Mutating a nanobody against a bacterial acyl-CoA thioesterase

The target is a bacterial acyl-CoA thioesterase: MNKKAPRPIELKEPIHRLAYRVIYGDTDTGGVVYYGNYLRFFEIGRTEFLRSMLKTSYRDLEDKGLILPASEVYCRYKAPANYDDLLEISTSLEKSSKFSIRFHYLIHRLCDHRLLVRGYTVHAATDRSGHLTSIPKDFQTALADICNS

The starting nanobody, numbered sequentially along its chain, is: QVQLVESGGGLVQAGGSLRLSCAASRRTFEESDMAWFRQAPGKEREFVAKIDLKDGSTTYGDSVKGRFTISRDNAEYLVYLQMDSLKPEDTAVYYCAARRLKPRYGGLIVIYYWGQGTQVTVSS

Co-folded model of the target and the binder:
């Protein structure tokens, strides 16, 4: 069997970390987080990364005509999270291409620091009509600045 | 400004013991969960032990449970890691960490402050 090893997901500074309490709405009837909801946790992570590290928001970017739809998602499940667990959602930005950016994620249970999920999302730069565009220069400069600070 | 200073690392034979210390400022010690992490070459940083600020409860990583003990000296603002029954796979740089939860609009952020690290080498 010839399988390529997955590229290691290694977060690079700056890393944004937030605490998130698992609620019943995140879980199935057994109190375990439904696997699809980890994508929502990724979204919380990257949304707050933009606000904290880049001093912007999806709303601000969309107002300027930059739409960043997700084009790829990778999610590797290592262990379950339960109702009322406090999660540490760690997010970093990896530079990607002229036309896309990639966020990396780790999710740990805060009390025992057990790794629950690792993954990434890739986001294409598009205009309001959905056409692929270049990542704007001012956005690229902001990304470079936080990586060098 | 937060500074954490580790000491007590060194070379030890398998089966031996070592005690690491971490000095923190009074404010850091009083406002943070204190923890130890370790990192072996080519591996990700691994959680070792934590002592909870509020109730003093301890938590250990699976690979060290039963062999390592975290403790603190509240008078001197020190955190210790007593490492017994050491194995070659315990070889790593050990980092003291202070972890705070900081309130912000809409949630909590997690902040880590790290020491410089101290090398522990366990020979066979």
């Amino acid at each position: 069997m010839n399988k390529k090893a997955p590229r290691p997901i290694e977060l690079k500074e700056p890393i944004h970390r937030l605490a998130y309490r698992v609620i019943y709405g995140d879980t199935d009837t057994g109190g375990v987080v439904y696997y699809g909801n980890y994508l929502r946790f990724f979204e919380i992570g990257r949304t707050e990364f933009l606000r904290s590290m880049l001093k912007t928001s999806y709303r601000d970017l969309e107002d300027k005509g930059l739409i960043l739809p997700a084009s790829e998602v990778y999610c590797r499940y290592k262990a379950p999270a339960n109702y009322d667990d406090l999660l540490e959602i760690s997010t970093s930005l990896e530079k990607s291409s002229k036309f896309s950016i990639r966020f990396h994620y780790l999710i740990h249970r805060l009390c025992d620091h057990r790794l629950l999920v690792r993954g990434y999302t890739v986001h294409a730069a598009t205009d309001r009509s959905g056409h692929l565009t270049s990542i704007p220069k001012d956005f690229q400069t902001a990304l470079a600045d936080i990586c060098n600070s | 400004q937060v500074q954490l200073v580790e000491s007590g690392g060194g070379l030890v034979q398998a089966g031996g013991s070592l005690r690491l210390s971490c000095a923190a400022s009074r404010r850091t010690f009083e406002e943070s969960d204190m923890a130890w992490f370790r990192q072996a070459p080519g591996k990700e940083r691994e959680f070792v032990a934590k002592i909870d600020l509020k109730d003093g409860s301890t938590t250990y990583g699976d690979s060290v449970k039963g062999r390592f003990t975290i403790s603190r000296d509240n008078a001197e603002y020190l955190v210790y890691l007593q490492m017994d029954s050491l194995k070659p796979e315990d070889t790593a740089v050990y980092y003291c960490a202070a972890r705070r939860l900081k309130p912000r609009y809409g949630g909590l952020i997690v902040i880590y402050y790290w020491g410089q690290g101290t090398q522990v080498t366990v020979s066979s």

All structures and binding effects described here are computed, so however believable they seem, none is a measurement.

What does L108Y + Y112I, in the binder's CDR3, do to the starting design? It is predicted to weaken binding greatly. In the parent, binder Leu108 forms a backbone hydrogen bond with target Ala19, while binder Tyr112 lies against target Arg17 and Glu88 and hydrogen-bonds to the latter. The mutant cannot be placed reliably on the target. Isoleucine lacks both the ring and the hydroxyl of tyrosine, a plausible cause, though either mutation could be responsible. The starting design remains the parent.

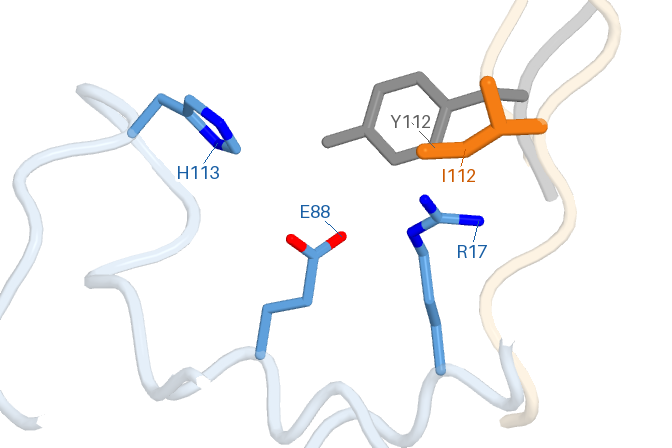
Y112I beside target Arg17, Glu88 and His113, with the old side chain gray, the new one orange and target residues blue. Each close-up shows one of several predicted models, with close polar atoms joined by dashes; some don't hold up in repeat predictions, and the text doesn't count them.

How does the CDR3 pair L101Q + Y112D fare? This mutant is expected to be a far weaker binder and is dropped. Binder Leu101 only grazes target Leu86 and Leu110, so position 112 seems the likelier cause. An aspartate there would bring negative charge toward target Glu88, although no dependable model of the complex emerges to show it.

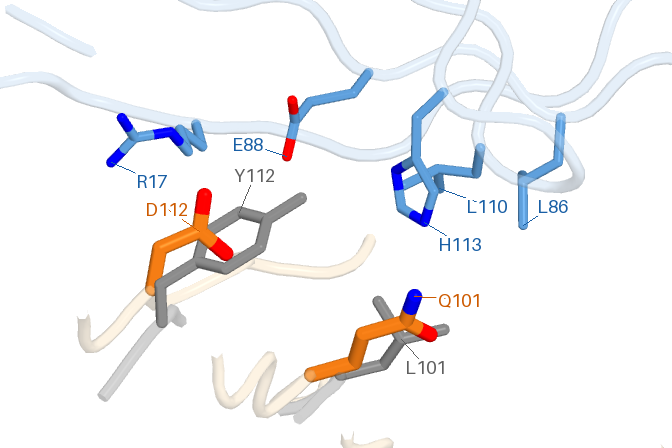
Y112D and L101Q with target Arg17, Leu86, Glu88, Leu110 and His113.

What follows from R99F + V110Q, also in CDR3? The result is a large predicted loss, and the parent stays. Binder Arg99 touches target Leu110 and hydrogen-bonds to its backbone, a bond that a phenylalanine side chain cannot make. Binder Val110 pairs its backbone with target Arg17 and nestles among target Arg17, Leu18, Ala19, Glu88 and Leu110. Glutamine may be too long and polar for that niche, but the mutant's placement is uncertain.

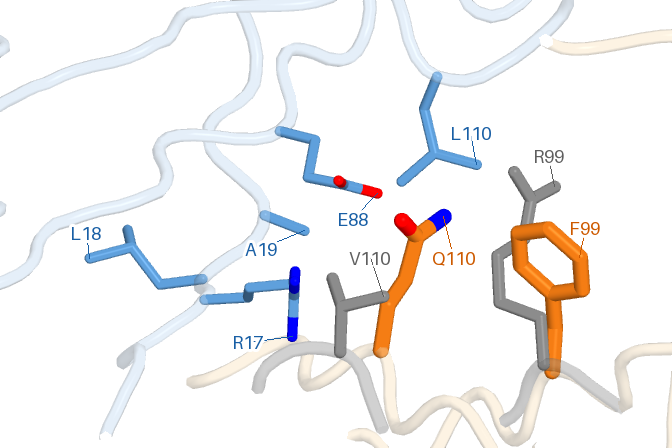
V110Q and R99F laid onto the parent's pose, with target Arg17, Leu18, Ala19, Glu88 and Leu110.

What is the effect of the aromatic pair L108F + Y112W? It is expected to reduce affinity sharply and is not kept. With no trustworthy bound structure, the fate of binder Leu108's backbone bond to target Ala19 is unknown. Tryptophan preserves a ring at binder position 112 but is larger and has no hydroxyl, so it may be unable to reproduce tyrosine's bond to target Glu88.

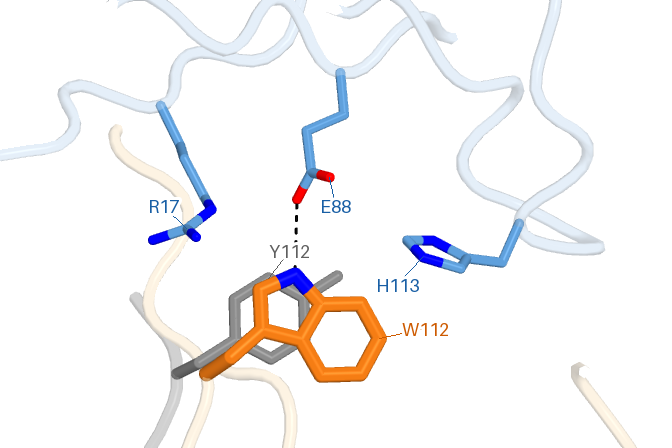
Y112W near target Arg17, Glu88 and His113.

What happens with R99I + I109E in CDR3? The pair is predicted to strengthen binding, and this mutant becomes the parent. Binder Ile109 only skims target His16, Arg17 and Leu18, whereas Glu109 rests against His16, a reasonable polar partner for a carboxylate. Binder Ile99 gives up arginine's hold on target Leu110, but in CDR2, Lys50 gains a hydrogen bond to that residue's backbone and Thr59 gains one to the backbone of target Cys111. These gains apparently outweigh losing binder Glu44's salt bridge to target Arg118 and binder Val110's contact with target Leu18. Neither mutation can be credited alone.

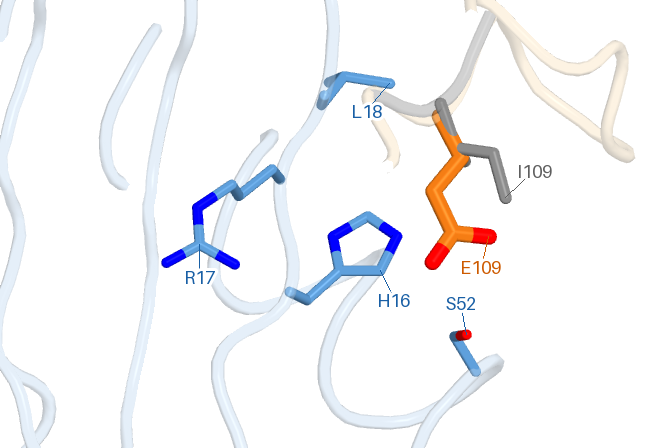
I109E with target His16, Arg17, Leu18 and Ser52.

How does T59V + V110L, spanning CDR2 and CDR3, compare with this parent? It is expected to be a much weaker binder and is set aside. Valine resembles threonine in shape but lacks its hydroxyl, and binder position 59 trades its hydrogen bond to target Cys111 for packing against target Asp112. Binder Leu110 retains the backbone bond to target Arg17 and adds contact with target Leu18 and Leu110. The lost bond, or crowding by leucine, may cost more than the extra contact returns.

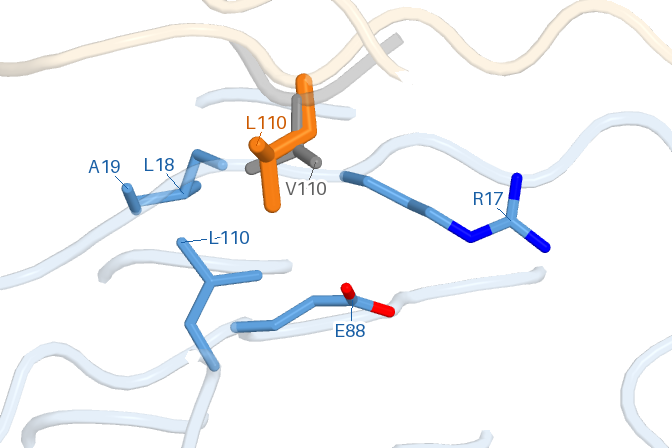
V110L among target Arg17, Leu18, Ala19, Glu88 and Leu110.

What comes of L108M + E109D in CDR3? Predicted affinity is about the same, so the parent is retained. Binder Met108 keeps leucine's packing and backbone bond with target Ala19. The shorter Asp109 hydrogen-bonds to target His16 where glutamate leans on it, and binder Val110 regains target Leu18. Each mutation preserves its side chain's general character, which may explain the even result.

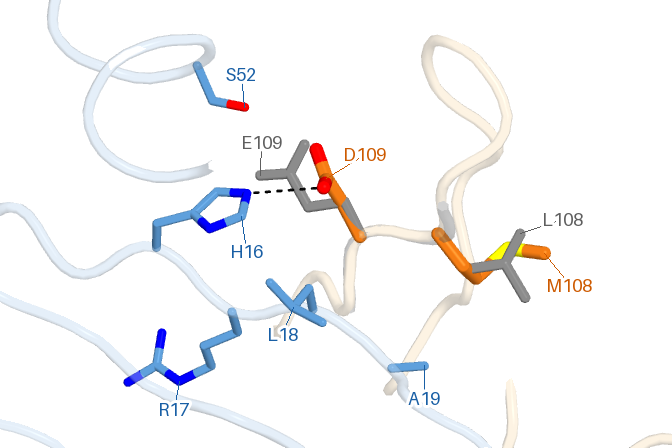
L108M and E109D with target His16, Arg17, Leu18, Ala19 and Ser52.

Where does T59D + I99F lead? It leads to a large predicted loss and is not carried forward. Binder Phe99 reaches target Leu110, which isoleucine does not steadily do, but binder Lys50 loses its bond to that residue's backbone. Binder Asp59 touches target Cys111 without threonine's hydrogen bond, perhaps because a carboxylate cannot act as a donor. Added packing seems a poor substitute for these CDR2 bonds.

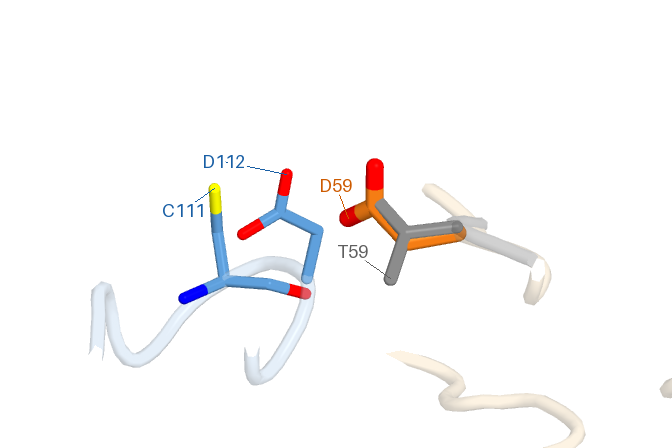
T59D beside target Cys111 and Asp112.

What does V110L + Y112A do? It is predicted to weaken binding severely, and the parent stands. Binder Tyr112 now hydrogen-bonds to target His113 as well as Glu88 and still lies along target Arg17, all of which alanine's methyl group is ill equipped to do. Leucine may also disturb the fit of binder Val110 beside target Ala19. The mutant finds no well-defined position, and the two effects cannot be separated.

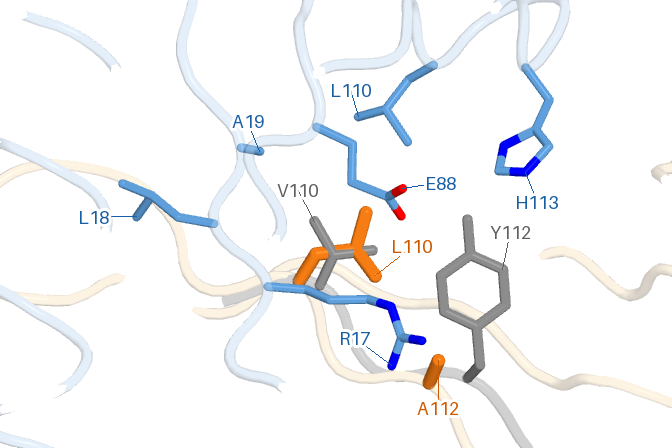
V110L and Y112A with target Arg17, Leu18, Ala19, Glu88, Leu110 and His113.

How does the binder respond to Y105F + Y112M in CDR3? The mutations are expected to reduce affinity greatly, and both are discarded. Binder Tyr105 merely brushes target Glu48, so suspicion falls mainly on position 112. Methionine offers hydrophobic bulk but no hydroxyl for target Glu88 and His113, though the mutant complex is too uncertain to read contacts from.

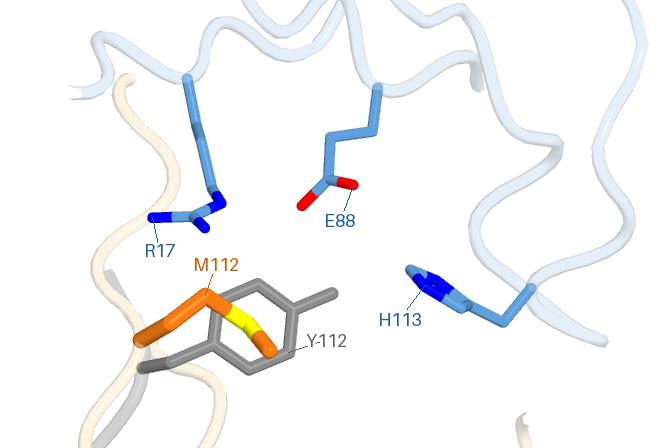
Y112M near target Arg17, Glu88 and His113.

What is the outcome of Y105G + L108E? It is a predicted gain, and the mutant takes over as parent. Binder Gly105 sheds tyrosine's faint contact with target Glu48. Binder Glu108 stops packing against target Ala19 but keeps the backbone bond, which needs no particular side chain. No new contact appears, so the contacts do not explain the gain or show which mutation supplies it.

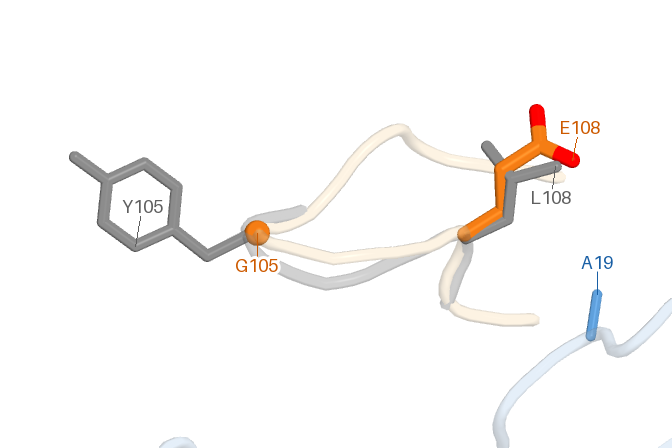
L108E and Y105G with target Ala19.

What happens when T59L + Y112L puts a leucine in both CDR2 and CDR3? The mutant is expected to be a far weaker binder, leaving the parent in place. Binder Thr59 hydrogen-bonds to the backbone of target Cys111, and binder Tyr112 to target Glu88 and His113. Leucine side chains can make none of these bonds, which may be why no convincing bound arrangement is found.

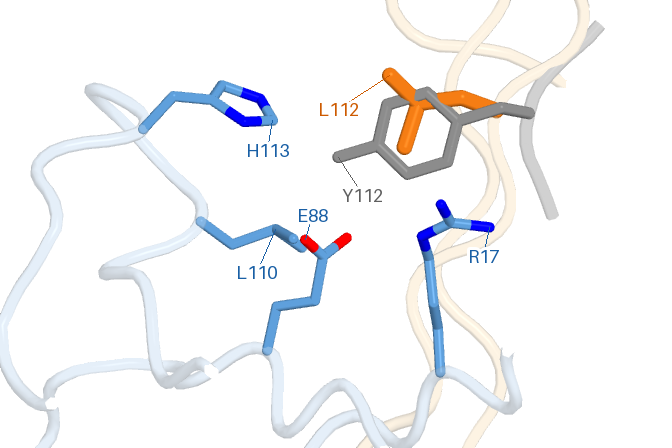
Y112L laid onto the parent's pose, with target Arg17, Glu88, Leu110 and His113.

How does L101R + V110W in CDR3 turn out? It is predicted to weaken binding drastically and is rejected. Binder Leu101 lightly touches target Ala19, Leu86 and Leu110, a nonpolar patch with little to offer a charge. Binder Val110 sits close against target Arg17, Ala19 and Glu88, where tryptophan is probably too bulky. Both explanations rest on the parent, since the mutant has no reliable placement.

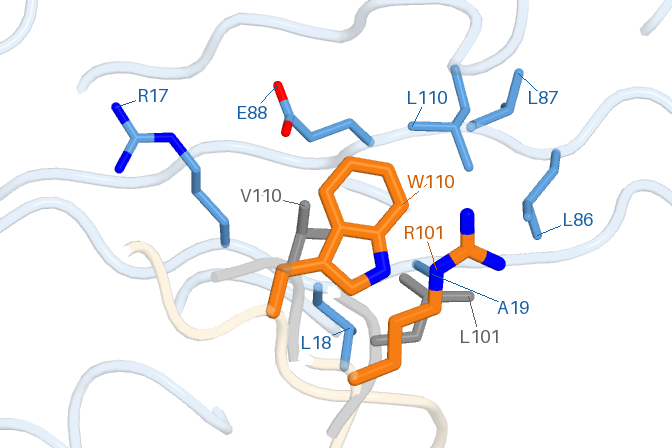
V110W and L101R with target Arg17, Ala19, Leu86, Glu88 and Leu110 among the residues drawn.

What results from V110Y + Y112E? A large loss is predicted, and the parent is unchanged. Tyrosine would put a big ring in the space binder Val110 occupies beside target Arg17 and Ala19. Glutamate would replace binder Tyr112's hydrogen bond to target Glu88 with a like charge. Either could explain why the mutant's position on the target is unresolved.

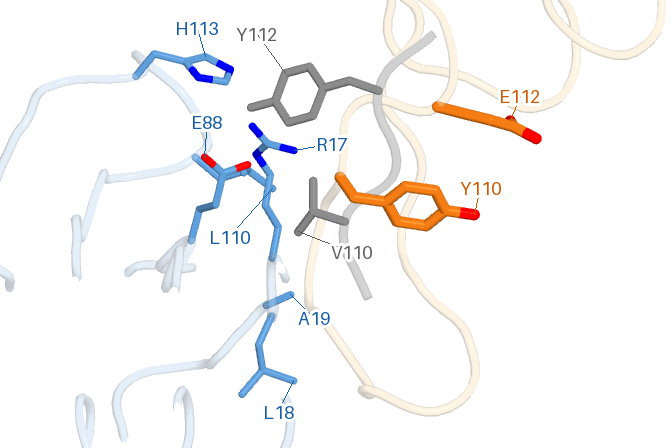
V110Y and Y112E laid onto the parent's pose, with target Arg17, Leu18, Ala19, Glu88, Leu110 and His113.

What does D52E + G107V, in CDR2 and CDR3, bring? It is expected to enhance affinity, and the mutant becomes the parent. Binder Gly107 scarcely meets target Leu18, while Val107 provides a side chain that packs against target Glu48. Binder Glu52 just reaches target Cys111, whereas aspartate has no lasting contact. Binder Glu109 also gains a hydrogen bond to target His16, and binder Val110 packs against target Leu18 again. Swapping flexible glycine for branched valine may steady this stretch of CDR3, though neither mutation is tested alone.

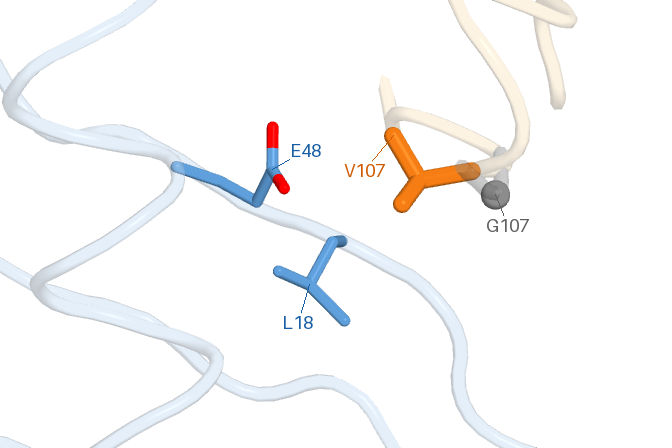
G107V with target Leu18 and Glu48.

How does the CDR2 pair K50R + E52K compare? Binding is predicted to be essentially unchanged, and the parent is kept. Binder Arg50 preserves lysine's hydrogen bonds to target His113 and the backbone of target Leu110, while its packing shifts from target Cys111 and His113 to Leu110. Either basic side chain seems able to serve as the donor. Binder Lys52 loses only a marginal touch on target Cys111.

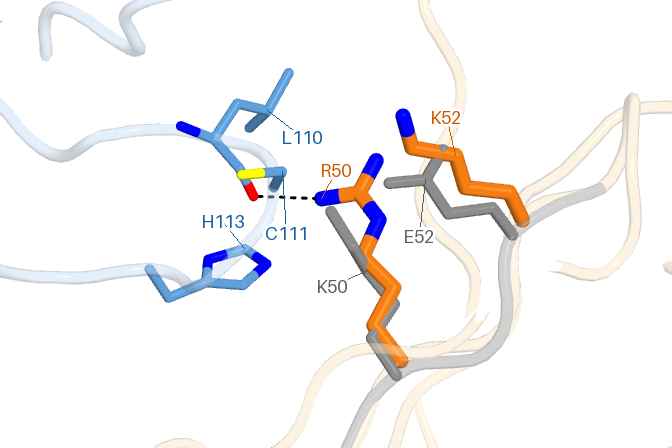
K50R and E52K beside target Leu110, Cys111 and His113.

What follows from R104T + Y112R in CDR3? The mutant is expected to be a weaker binder and is not adopted. Binder Thr104 removes a positive charge near target Lys55 but also gives up packing against target Ser52. Binder Arg112 forms a salt bridge with target Glu88, yet sits close to the like-charged target Arg17 and loses tyrosine's packing, which may cancel the benefit. Elsewhere, binder Glu109 lets go of target His16, and binder Lys50 no longer packs against target His113.

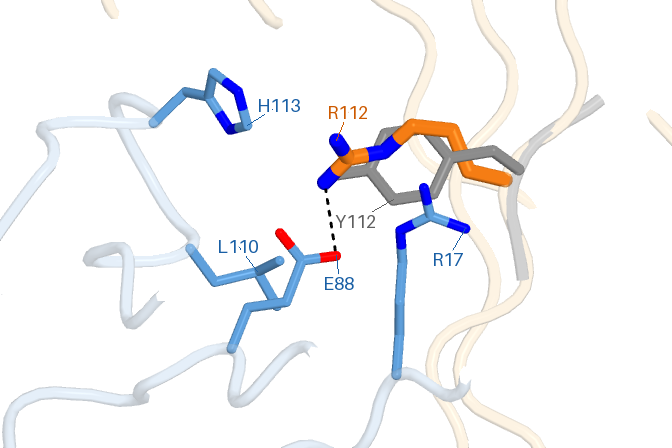
Y112R near target Arg17, Glu88, Leu110 and His113.

What is the effect of E52L + Y112I? It is a predicted loss, so the parent stays. Binder Leu52 makes no lasting contact, where glutamate grazes target Cys111, and binder Lys50 stops packing against that cysteine. Binder Ile112 still leans on target Arg17 but has none of tyrosine's contacts with target Glu88 and His113. This suggests that a hydrophobic side chain does only part of tyrosine's job.

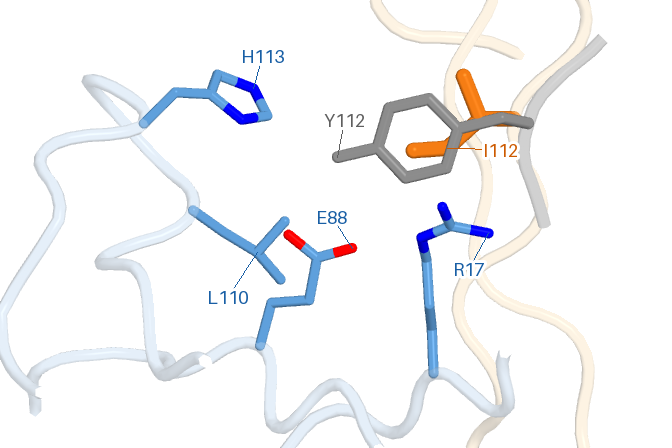
Y112I near target Arg17, Glu88, Leu110 and His113.

The best design overall carries D52E + R99I + Y105G + G107V + L108E + I109E. Its interface is modelled with confidence, and it is expected to be a much stronger binder than the starting nanobody. Its sequence is: QVQLVESGGGLVQAGGSLRLSCAASRRTFEESDMAWFRQAPGKEREFVAKIELKDGSTTYGDSVKGRFTISRDNAEYLVYLQMDSLKPEDTAVYYCAAIRLKPRGGVEEVIYYWGQGTQVTVSS

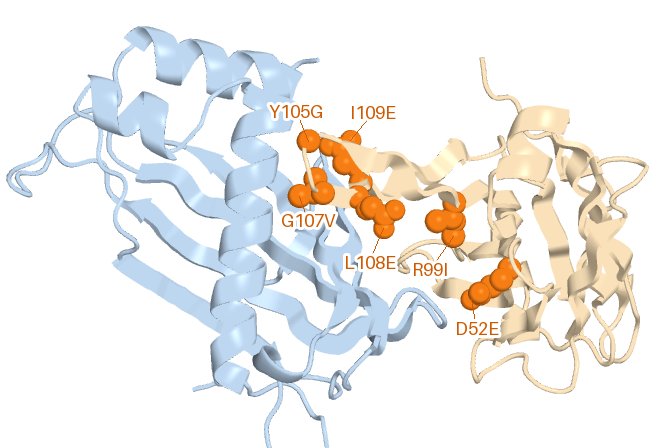
The whole final complex, with the target pale blue, the binder pale orange and side chains that differ from the start as orange spheres.

Against this target, the predictions favor a CDR3 whose backbone at positions 108 and 110 pairs with the target strand at Ala19 and Arg17. They favor a compact valine at binder position 110 and a tyrosine at 112, which can both pack against target Arg17 and hydrogen-bond to target Glu88 and His113. In CDR2, they favor threonine at 59 and lysine or arginine at 50, bonding to the backbone of the target loop at Cys111 and Leu110, while the binder's framework Phe37 and Phe47 rest against target His113.

Binder position 108 accepts leucine, methionine or glutamate. Valine at 107 and an acidic residue at 109, facing target His16, both accompany predicted gains. The predictions argue against enlarging binder Val110, trading away the CDR2 hydrogen bonds for packing, or replacing binder Tyr112 with an aliphatic, charged or larger aromatic residue. Because every mutant carries two mutations, each of these preferences is an inference from the overall pattern.